The target is a MIP18 family-like domain-containing protein from the Patescibacteria group. Its site combines a hydrophobic pocket, an adjoining helical face and a loop bearing acidic side chains.

Target sequence: MMTKQQVWDKLRKVIDPELKINIVDLGLVYKVTVGKKIHILMTLTSPGCPLAGMFEALVKHALKQLPRIDVDRDVQIELTFDPPWTSDMMSEAAKAELGF

Starting binder, a nanobody (VHH): QVQLVESGGGLVQAGGSLRLSCAASGRTFSSLNMGWFRQAPGKERDIVAAILYGIDFTYYADSVKGRFTISRDNAKNTVYLQMNSLKPEDTAVYYCNANQFSFLGGRSWSSWGQGTQVTVSS

A model of the two together, with the target as the first chain:
């Protein structure tokens, strides 16, 4: 059985392809719930992002190393914009690296 | 700055094939994230395919999966889109793009080509 912490640890290995900073440090992952399915609540910086599908696929691609999990069957990614993302949601290390 | 020039568009009958090319100059290509987008008349510009480096990741929109293949030739600084089994709904201006693939959105230097028209007749 996967733990919430194991999922968070894998999400910290998902790297923004341009910024080279992981998506947890960017403040993009709001909540992880582990039950019958792994449910990941995350955000992007604006609604209607044309790359939303690609970003979902990228996160699932990074999670494929999880044992005994079919990522396409067992992982649900939900996008939310409530609350809207702000740069204060980033870790101090990420803010320092990006000049915030 | 990177400059991108698309080519390979044209008129083709449904079921046909085309290969688009995106030639780049100005920056080292081996480290760039590249993609193809398309815009049909009266519609928003949508992603078609992307090829990312560092994580060995290739993406296709559902509407083109299994029919289109993105590839890169670093020796020629060129990204390709092989388009097979073309349908009239694939008709659009196709644009290549570099450096637009951040979860946080646009960067200070991203680059678009001028576009190449693909028209698929029924």
């Amino acid at each position: 059985m996967m733990t919430k912490q194991q999922v968070w640890d894998k999400l910290r290995k998902v790297i923004d392809p341009e910024l080279k900073i992981n998506i947890v440090d960017l403040g993009l992952v709001y909540k992880v719930t582990v039950g019958k399915k792994i449910h990941i609540l995350m955000t992007l910086t604006s609604p209607g992002c044309p790359l939303a599908g690609m970003f979902e696929a990228l996160v699932k691609h990074a999670l494929k190393q999880l044992p005994r999990i079919d990522v396409d069957r067992d992982v649900q990614i939900e996008l939310t914009f409530d609350p809207p993302w702000t740069s204060d949601m980033m870790s101090e290390a990420a803010k320092a690296e990006l000049g915030f | 700055q990177v400059q991108l020039v698309e080519s390979g568009g044209g008129l083709v009958q449904a079921g046909g094939s085309l290969r688009l090319s995106c030639a780049a100059s100005g920056r080292t290509f081996s480290s760039l994230n590249m993609g193809w987008f398309r815009q049909a008349p009266g519609k928003e510009r949508d992603i078609v395919a992307a090829i990312l480096y560092g994580i060995d990741f290739t993406y296709y929109a559902d509407s083109v999966k299994g029919r289109f293949t993105i590839s890169r030739d670093n020796a020629k600084n060129t990204v390709y889109l092989q388009m097979n089994s073309l349908k009239p709904e694939d008709t659009a201006v196709y644009y290549c793009n570099a450096n637009q693939f951040s979860f946080l959105g646009g960067r200070s230097w991203s680059s678009w080509g001028q576009g190449t028209q693909v028209t698929v007749s029924s």

Residues are numbered sequentially along each chain, not by an antibody scheme. In the starting model, the binder's CDR3 reaches into the pocket around target Ile23, Leu28 and Phe55 and runs past target Asp16 and Glu18, while CDR2 covers the helix from target Gly53 to His61.

All structures and effects on binding here are computed, not measured, and reflect a prediction model's assessment of the interface. Each step modifies the reference, the best design so far, and is compared with it.

## Step 1: F101Y, F103L, R107G

Binder Phe101 touches target Leu51 and Met54, Phe103 fills the pocket, and Arg107 makes no stable contact. The variant ranks worse, so the starting design remains the reference. Leu103 keeps the backbone hydrogen bond to target Asp16 but no longer reaches Ile23, Leu58 or Val59. An underfilled pocket is a likely cause, though the substitutions are not tested separately.

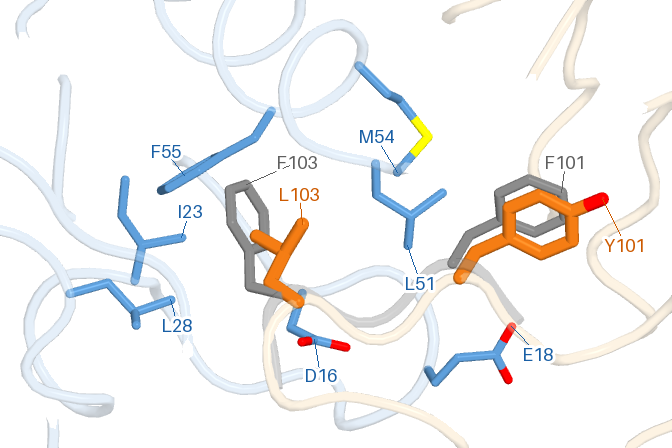
F103L and F101Y near target Asp16, Met54 and Phe55, with old side chains gray, new ones orange and target residues blue. In every panel, a dashed line is a polar contact in that particular model; the text goes by what most predictions agree on, which may be fewer bonds.

## Step 2: F101S, F103L, R107T

The same binder residues change: Phe101 beside target Met54, Phe103 in the pocket and the unengaged Arg107. The predicted effect is strongly negative, and the reference stays. The binder cannot be placed reliably, so its contacts are unknown. Removing both aromatic rings may leave too little hydrophobic surface to anchor CDR3.

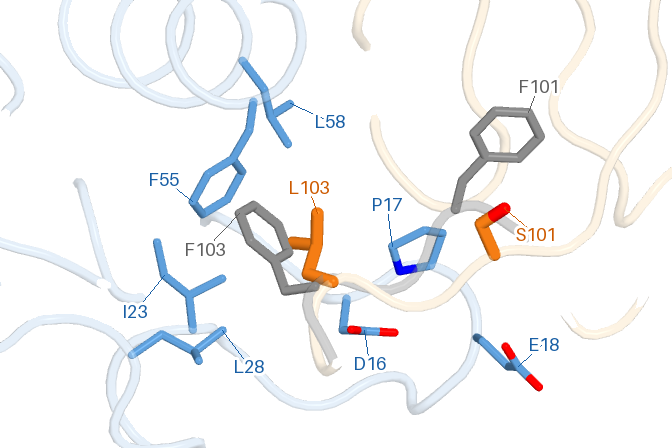
F103L and F101S with target Asp16, Leu28 and Phe55.

## Step 3: Y53S, F57M

Binder Tyr53 grazes target Lys20, while Phe57 lies against target Ala57, Leu58 and His61. Predicted binding is essentially unchanged, and neither substitution is kept. Ser53 has no lasting contact, and Met57 covers the same helix residues, suggesting that a flexible hydrophobic chain can stand in for the ring.

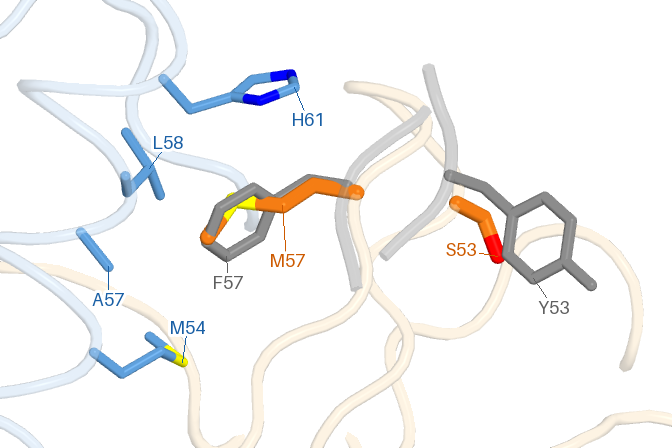
F57M and Y53S with target Ala57, Leu58 and His61.

## Step 4: D56S, L104F

Binder Asp56 just reaches target His61, and Leu104 sits among target Leu19, Leu26, Leu28, Thr45 and Trp85. The pair underperforms in silico and is dropped. Ser56 makes no stable contact, while Phe104 keeps the patch apart from Leu28. A rigid ring may fit less comfortably there, but the contacts do not settle the cause.

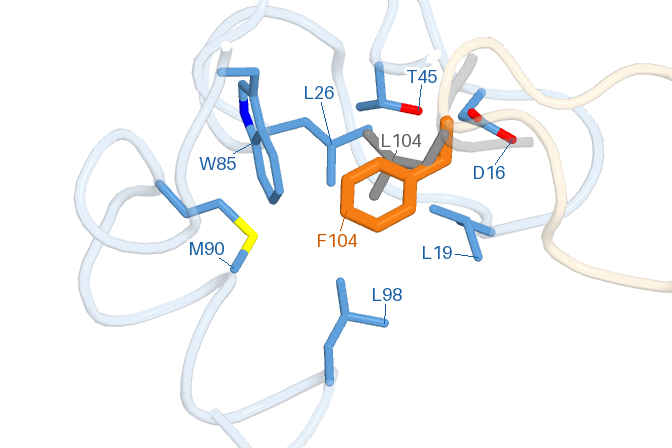
L104F among target Leu19, Leu26, Thr45 and Trp85.

## Step 5: N99F, F103W, L104V

Binder Asn99 rests on target Glu18, Phe103 occupies the pocket, and Leu104 covers the patch by target Trp85. The modelled interface improves, and this variant becomes the reference.

Phe99 meets target Leu51 and Met54. Trp103 gains target Val14 and Leu44 while giving up Pro17 and Met42, and Val104 holds most of its patch. Better hydrophobic burial plausibly outweighs the loss of binder Asn33's hydrogen bonds to target Pro17 and Glu18, although no single substitution can take the credit.

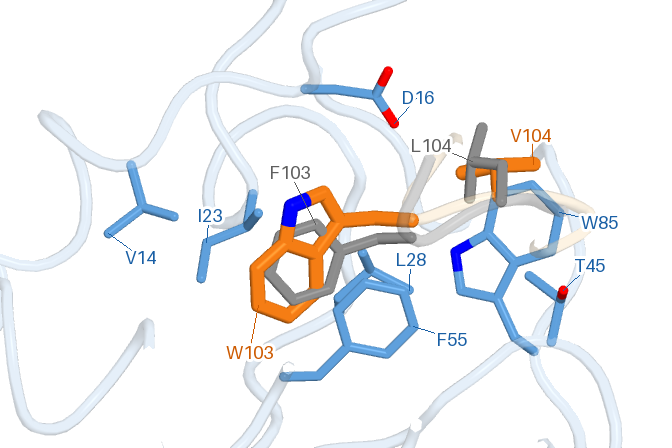
F103W and L104V with target Val14, Leu28, Phe55 and Trp85.

## Step 6: D56R, S102Q

Binder Asp56 brushes target His61, while Ser102 hydrogen-bonds to target Asp16 and touches Glu18. Predicted binding is sharply reduced, so the reference stands. Arg56 remains peripheral, and Gln102 keeps the Glu18 contact without the hydrogen bond. Glutamine is probably too long to put its donor where the serine hydroxyl meets the carboxylate.

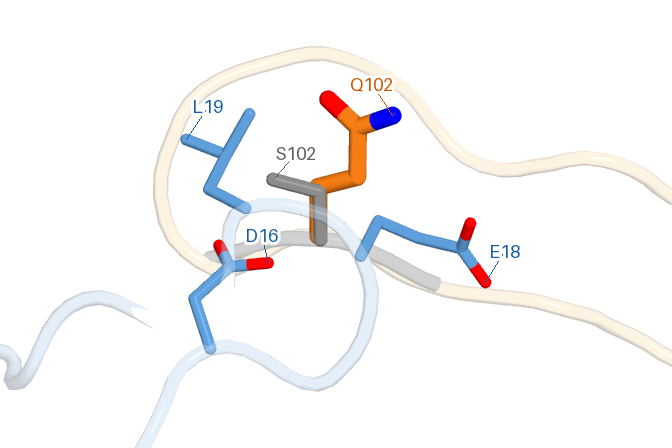
S102Q beside target Asp16, Glu18 and Leu19.

## Step 7: Y59F, F101L, G105T

Binder Tyr59 covers target Gly53, Met54 and Ala57, Phe101 touches target Pro17, Met54 and Phe55, and Gly105 has a backbone hydrogen bond with target Thr45. This combination ranks far worse and is discarded. Phe59 preserves the helix contacts, but Leu101 loses Met54 and Thr105 loses the Thr45 bond. Shorter reach at 101 and a more constrained backbone at 105 could both contribute.

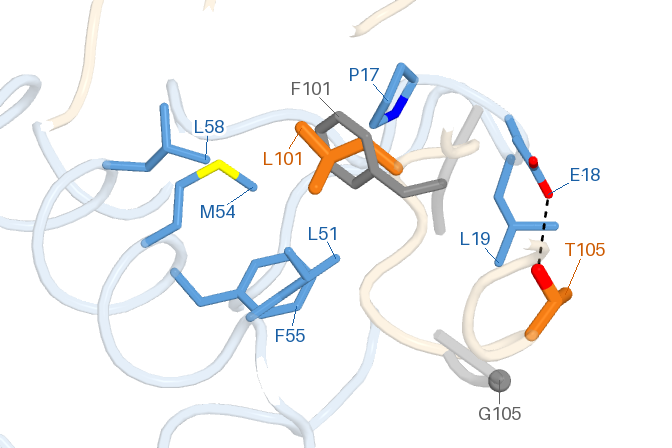
F101L and G105T near target Pro17, Leu19, Met54 and Phe55.

## Step 8: I55N, F57A, S102D

Binder Ile55 skims target Leu58, Phe57 lies along the target helix, and Ser102 bonds to target Asp16. The modelled interface deteriorates severely, and nothing is carried forward. Asn55 gains a backbone hydrogen bond with target His61, but binder Ala57 covers less of the helix and Asp102 brings a negative charge close to Asp16. Repulsion in place of a hydrogen bond is a likely contributor.

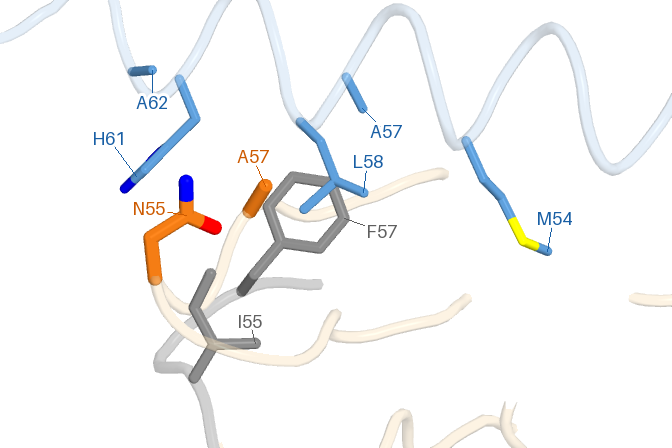
F57A and I55N with target Ala57, Leu58 and His61.

## Step 9: Y59W, S102F

Binder Tyr59 contacts target Gly53, Met54 and Ala57, and Ser102 sits against the target's acidic loop. The variant falls far short of the reference in silico and is set aside. The binder shifts: Trp59 loses target Ala57, Phe102 moves to target Leu26, and Trp103 loses its backbone bond to target Asp16. A bulky nonpolar ring apparently cannot take the serine's place.

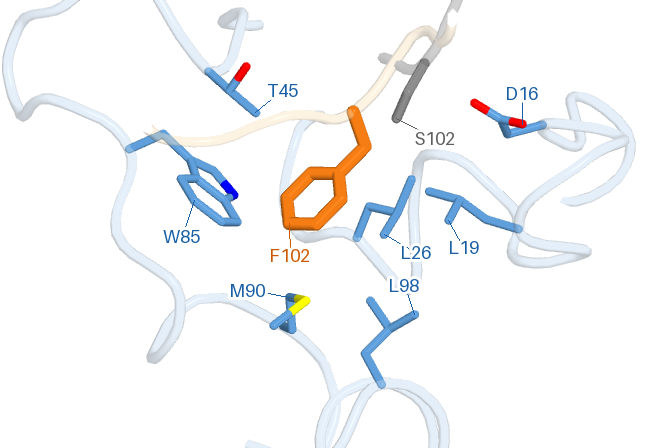
S102F with target Asp16, Leu19, Leu26 and Trp85.

## Step 10: A50M, Q100N, W103Y

Binder Ala50 and Gln100 lightly touch target Met54 and Glu18, respectively, while Trp103 fills the pocket. The predicted effect is large and negative, leaving the reference in place. Met50 meets target Leu51 and Met54, and Asn100 leans on Glu18. However, Tyr103 misses target Leu44, Leu58 and Val59, and binder Phe99 loses Met54. The smaller, more polar phenol may suit the pocket poorly, and Met50 may compete with Phe99.

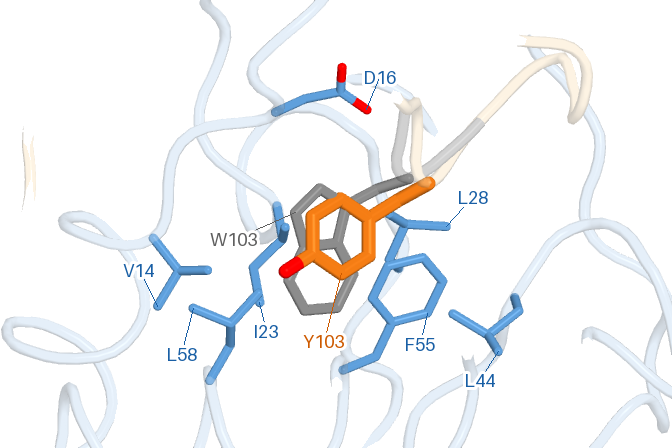
W103Y among target Val14, Leu44, Phe55 and Leu58.

## Step 11: F101Y, S108T

Binder Phe101 lies against target Pro17, Met54 and Phe55, and Ser108 only grazes target Glu18. Predicted binding is improved, and both substitutions enter the reference. Tyr101 retains the ring's contacts, Thr108 rests against Glu18 and hydrogen-bonds to it, and binder Val104 gains a backbone bond with target Thr45. Threonine's branching may help orient its hydroxyl, though the gain belongs to the pair.

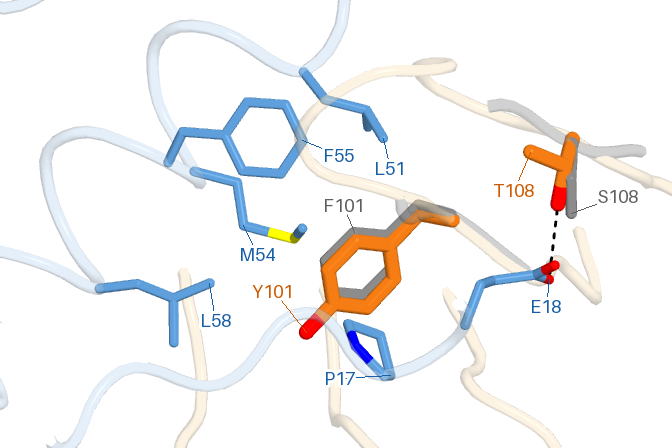
F101Y and S108T near target Pro17, Glu18, Met54 and Phe55.

## Step 12: G54D, D56P, G105M

In the new reference, binder Gly54 and Gly105 have no stable contacts, and Asp56 makes a backbone hydrogen bond with target His61. The variant ranks about level and is not adopted. Asp54 brushes target Pro17, Pro56 loses the His61 bond, and Met105 reaches target Leu19. Small gains and losses at the rim may cancel.

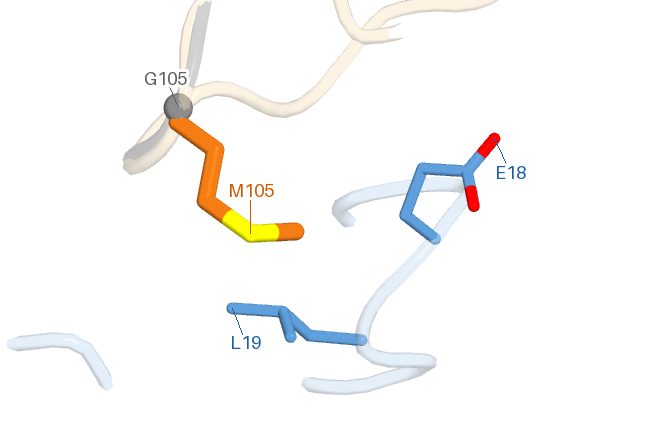
G105M beside target Glu18 and Leu19.

## Step 13: L52Y, D56Y, S102R

Binder Leu52 touches target Met54 and Leu58, Asp56 bonds with target His61, and Ser102 with target Asp16. Predicted binding drops steeply, and the reference is retained. Tyr52 loses Leu58 and Tyr56 loses the His61 bond. Arg102 forms a salt bridge with target Glu18, but the serine's bond to Asp16 and binder Thr108's bond to Glu18 disappear. Complementary charge seems unable to make up for these losses.

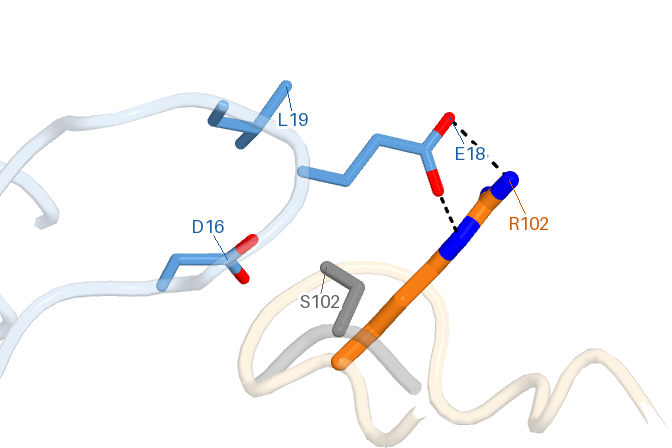
S102R with target Asp16, Glu18 and Leu19.

## Step 14: Y101I, S102Y, W103M

Binder Tyr101 contacts target Pro17, Met54 and Phe55, Ser102 holds target Asp16, and Trp103 occupies the pocket. The design underperforms by a wide margin in silico and is dropped. In a shifted pose, Ile101 touches target Pro17 and Leu58, Tyr102 enters the pocket, and Met103 has only a backbone bond with target Thr45. The pocket appears to recruit the remaining ring at the cost of the loop's alignment.

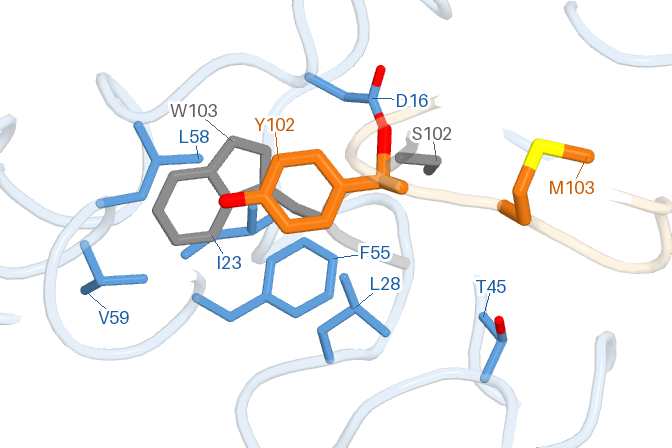
W103M and S102Y near target Asp16, Thr45 and Phe55, with the old binder superimposed on the new pose.

## Step 15: Y59F, Y101D, T108A

Binder Tyr59 and Tyr101 both touch target Met54, and Thr108 hydrogen-bonds to target Glu18. The modelled interface deteriorates greatly, so the reference holds. Phe59 keeps its contacts, but the binder moves, Asp101 merely skims Glu18, and Ala108 disengages. Binder Trp103 also loses target Leu44 and Val59. A carboxylate is probably ill suited to a position between hydrophobic and acidic surfaces.

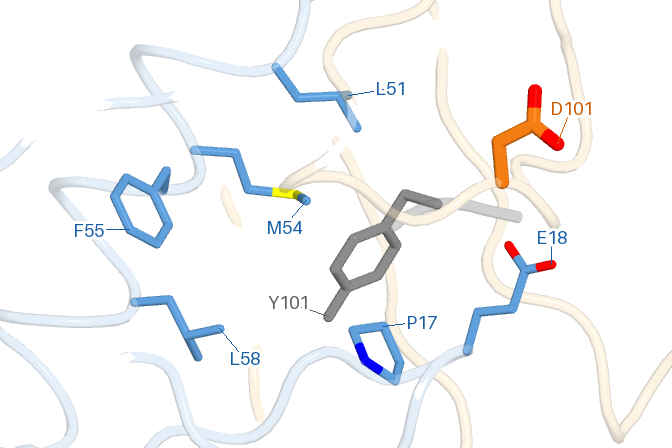
Y101D with target Pro17, Glu18, Met54 and Phe55.

## Step 16: I55L, F57K, F99V

Binder Ile55 grazes target Leu58, Phe57 covers target Ala57, Leu58 and His61, and Phe99 touches target Met54. The variant ranks much worse and is not kept. No dependable binding geometry emerges, so contacts cannot explain the result. Adding a charge against the helix while shrinking residue 99 may weaken hydrophobic packing.

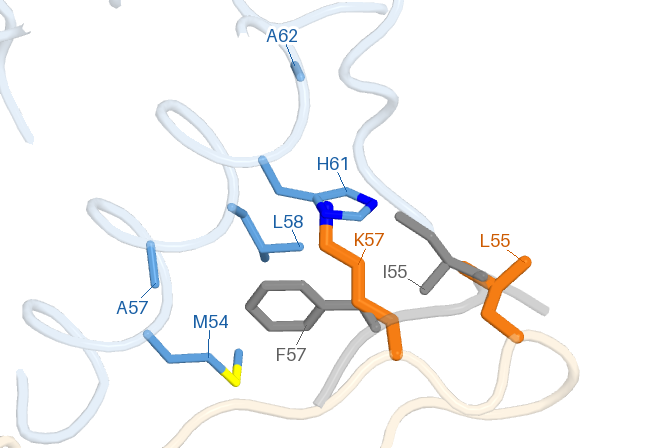
F57K and I55L near target Ala57, Leu58 and His61, with the variant superimposed on the earlier design's pose.

## Step 17: S31T, Q100R

Binder Ser31 has no stable contact, and Gln100 lightly touches target Glu18. The predicted effect is roughly neutral, and the reference stays. Thr31 remains unengaged, while Arg100 forms a salt bridge with Glu18 as binder Thr108 loses its hydrogen bond there. This looks like an exchange of partners with no net gain.

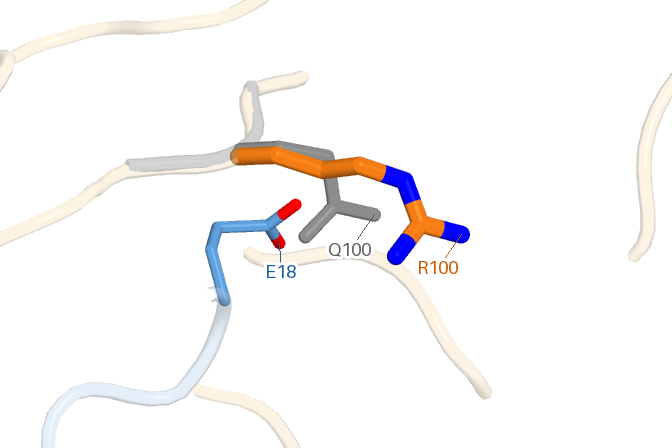
Q100R beside target Glu18.

## Step 18: W103F, T108V

Binder Trp103 spans the pocket, and Thr108 bonds to target Glu18. Predicted binding is reduced, and both substitutions are discarded. Phe103 stays in the pocket but misses target Leu44, Leu58 and Val59. Val108, similar to threonine in shape but lacking its hydroxyl, loses Glu18. Either loss could account for the decline.

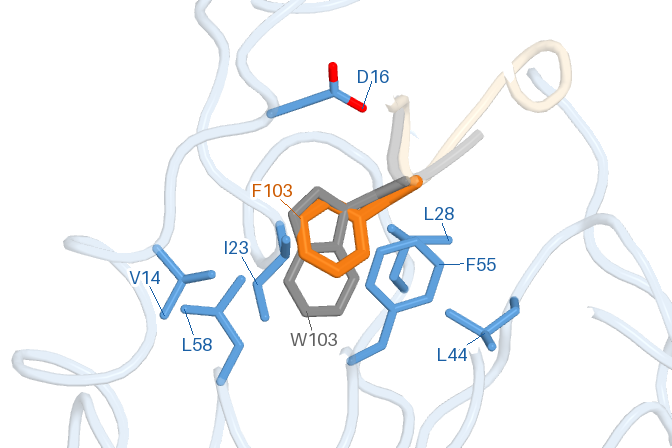
W103F among target Val14, Leu44, Phe55 and Leu58.

## The best design

The step 11 design is the overall best and ranks far better than the start, with a confidently predicted interface. It carries N99F, F101Y, F103W, L104V and S108T.

Final sequence: QVQLVESGGGLVQAGGSLRLSCAASGRTFSSLNMGWFRQAPGKERDIVAAILYGIDFTYYADSVKGRFTISRDNAKNTVYLQMNSLKPEDTAVYYCNAFQYSWVGGRTWSSWGQGTQVTVSS

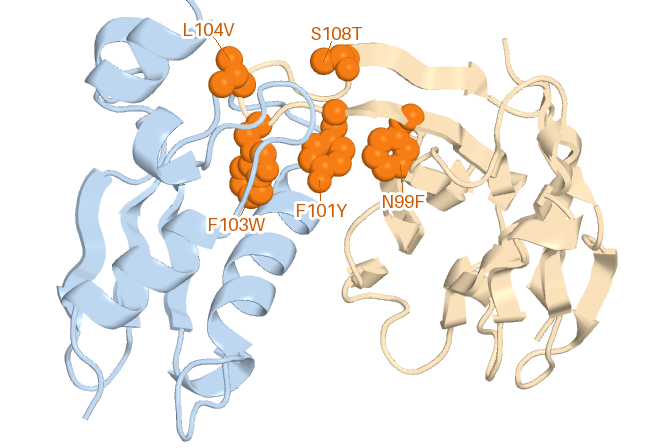
The final complex, with the target pale blue, the binder pale orange and side chains that differ from the start as orange spheres.

## What the target wants

The predictions favor an interface centered on CDR3, though preferences at single positions are inferred from combined substitutions. Binder position 103 suits a large aromatic, preferably tryptophan, in the pocket. Position 102 suits serine, whose short side chain bonds to target Asp16. Aromatic rings at 99 and 101 cover target Met54, a compact aliphatic residue at 104 fits beside target Trp85, and threonine at 108 engages target Glu18. In CDR2, binder Leu52, Tyr59 and either phenylalanine or methionine at 57 cover the helix.

The predictions argue most consistently against replacing binder Ser102, since every variant with a larger or charged residue there ranks far worse. They also disfavor shrinking residue 103, removing the ring at 101, and placing alanine or lysine at 57. Variants that add a salt bridge to target Glu18 while losing existing hydrogen bonds bring no predicted gain.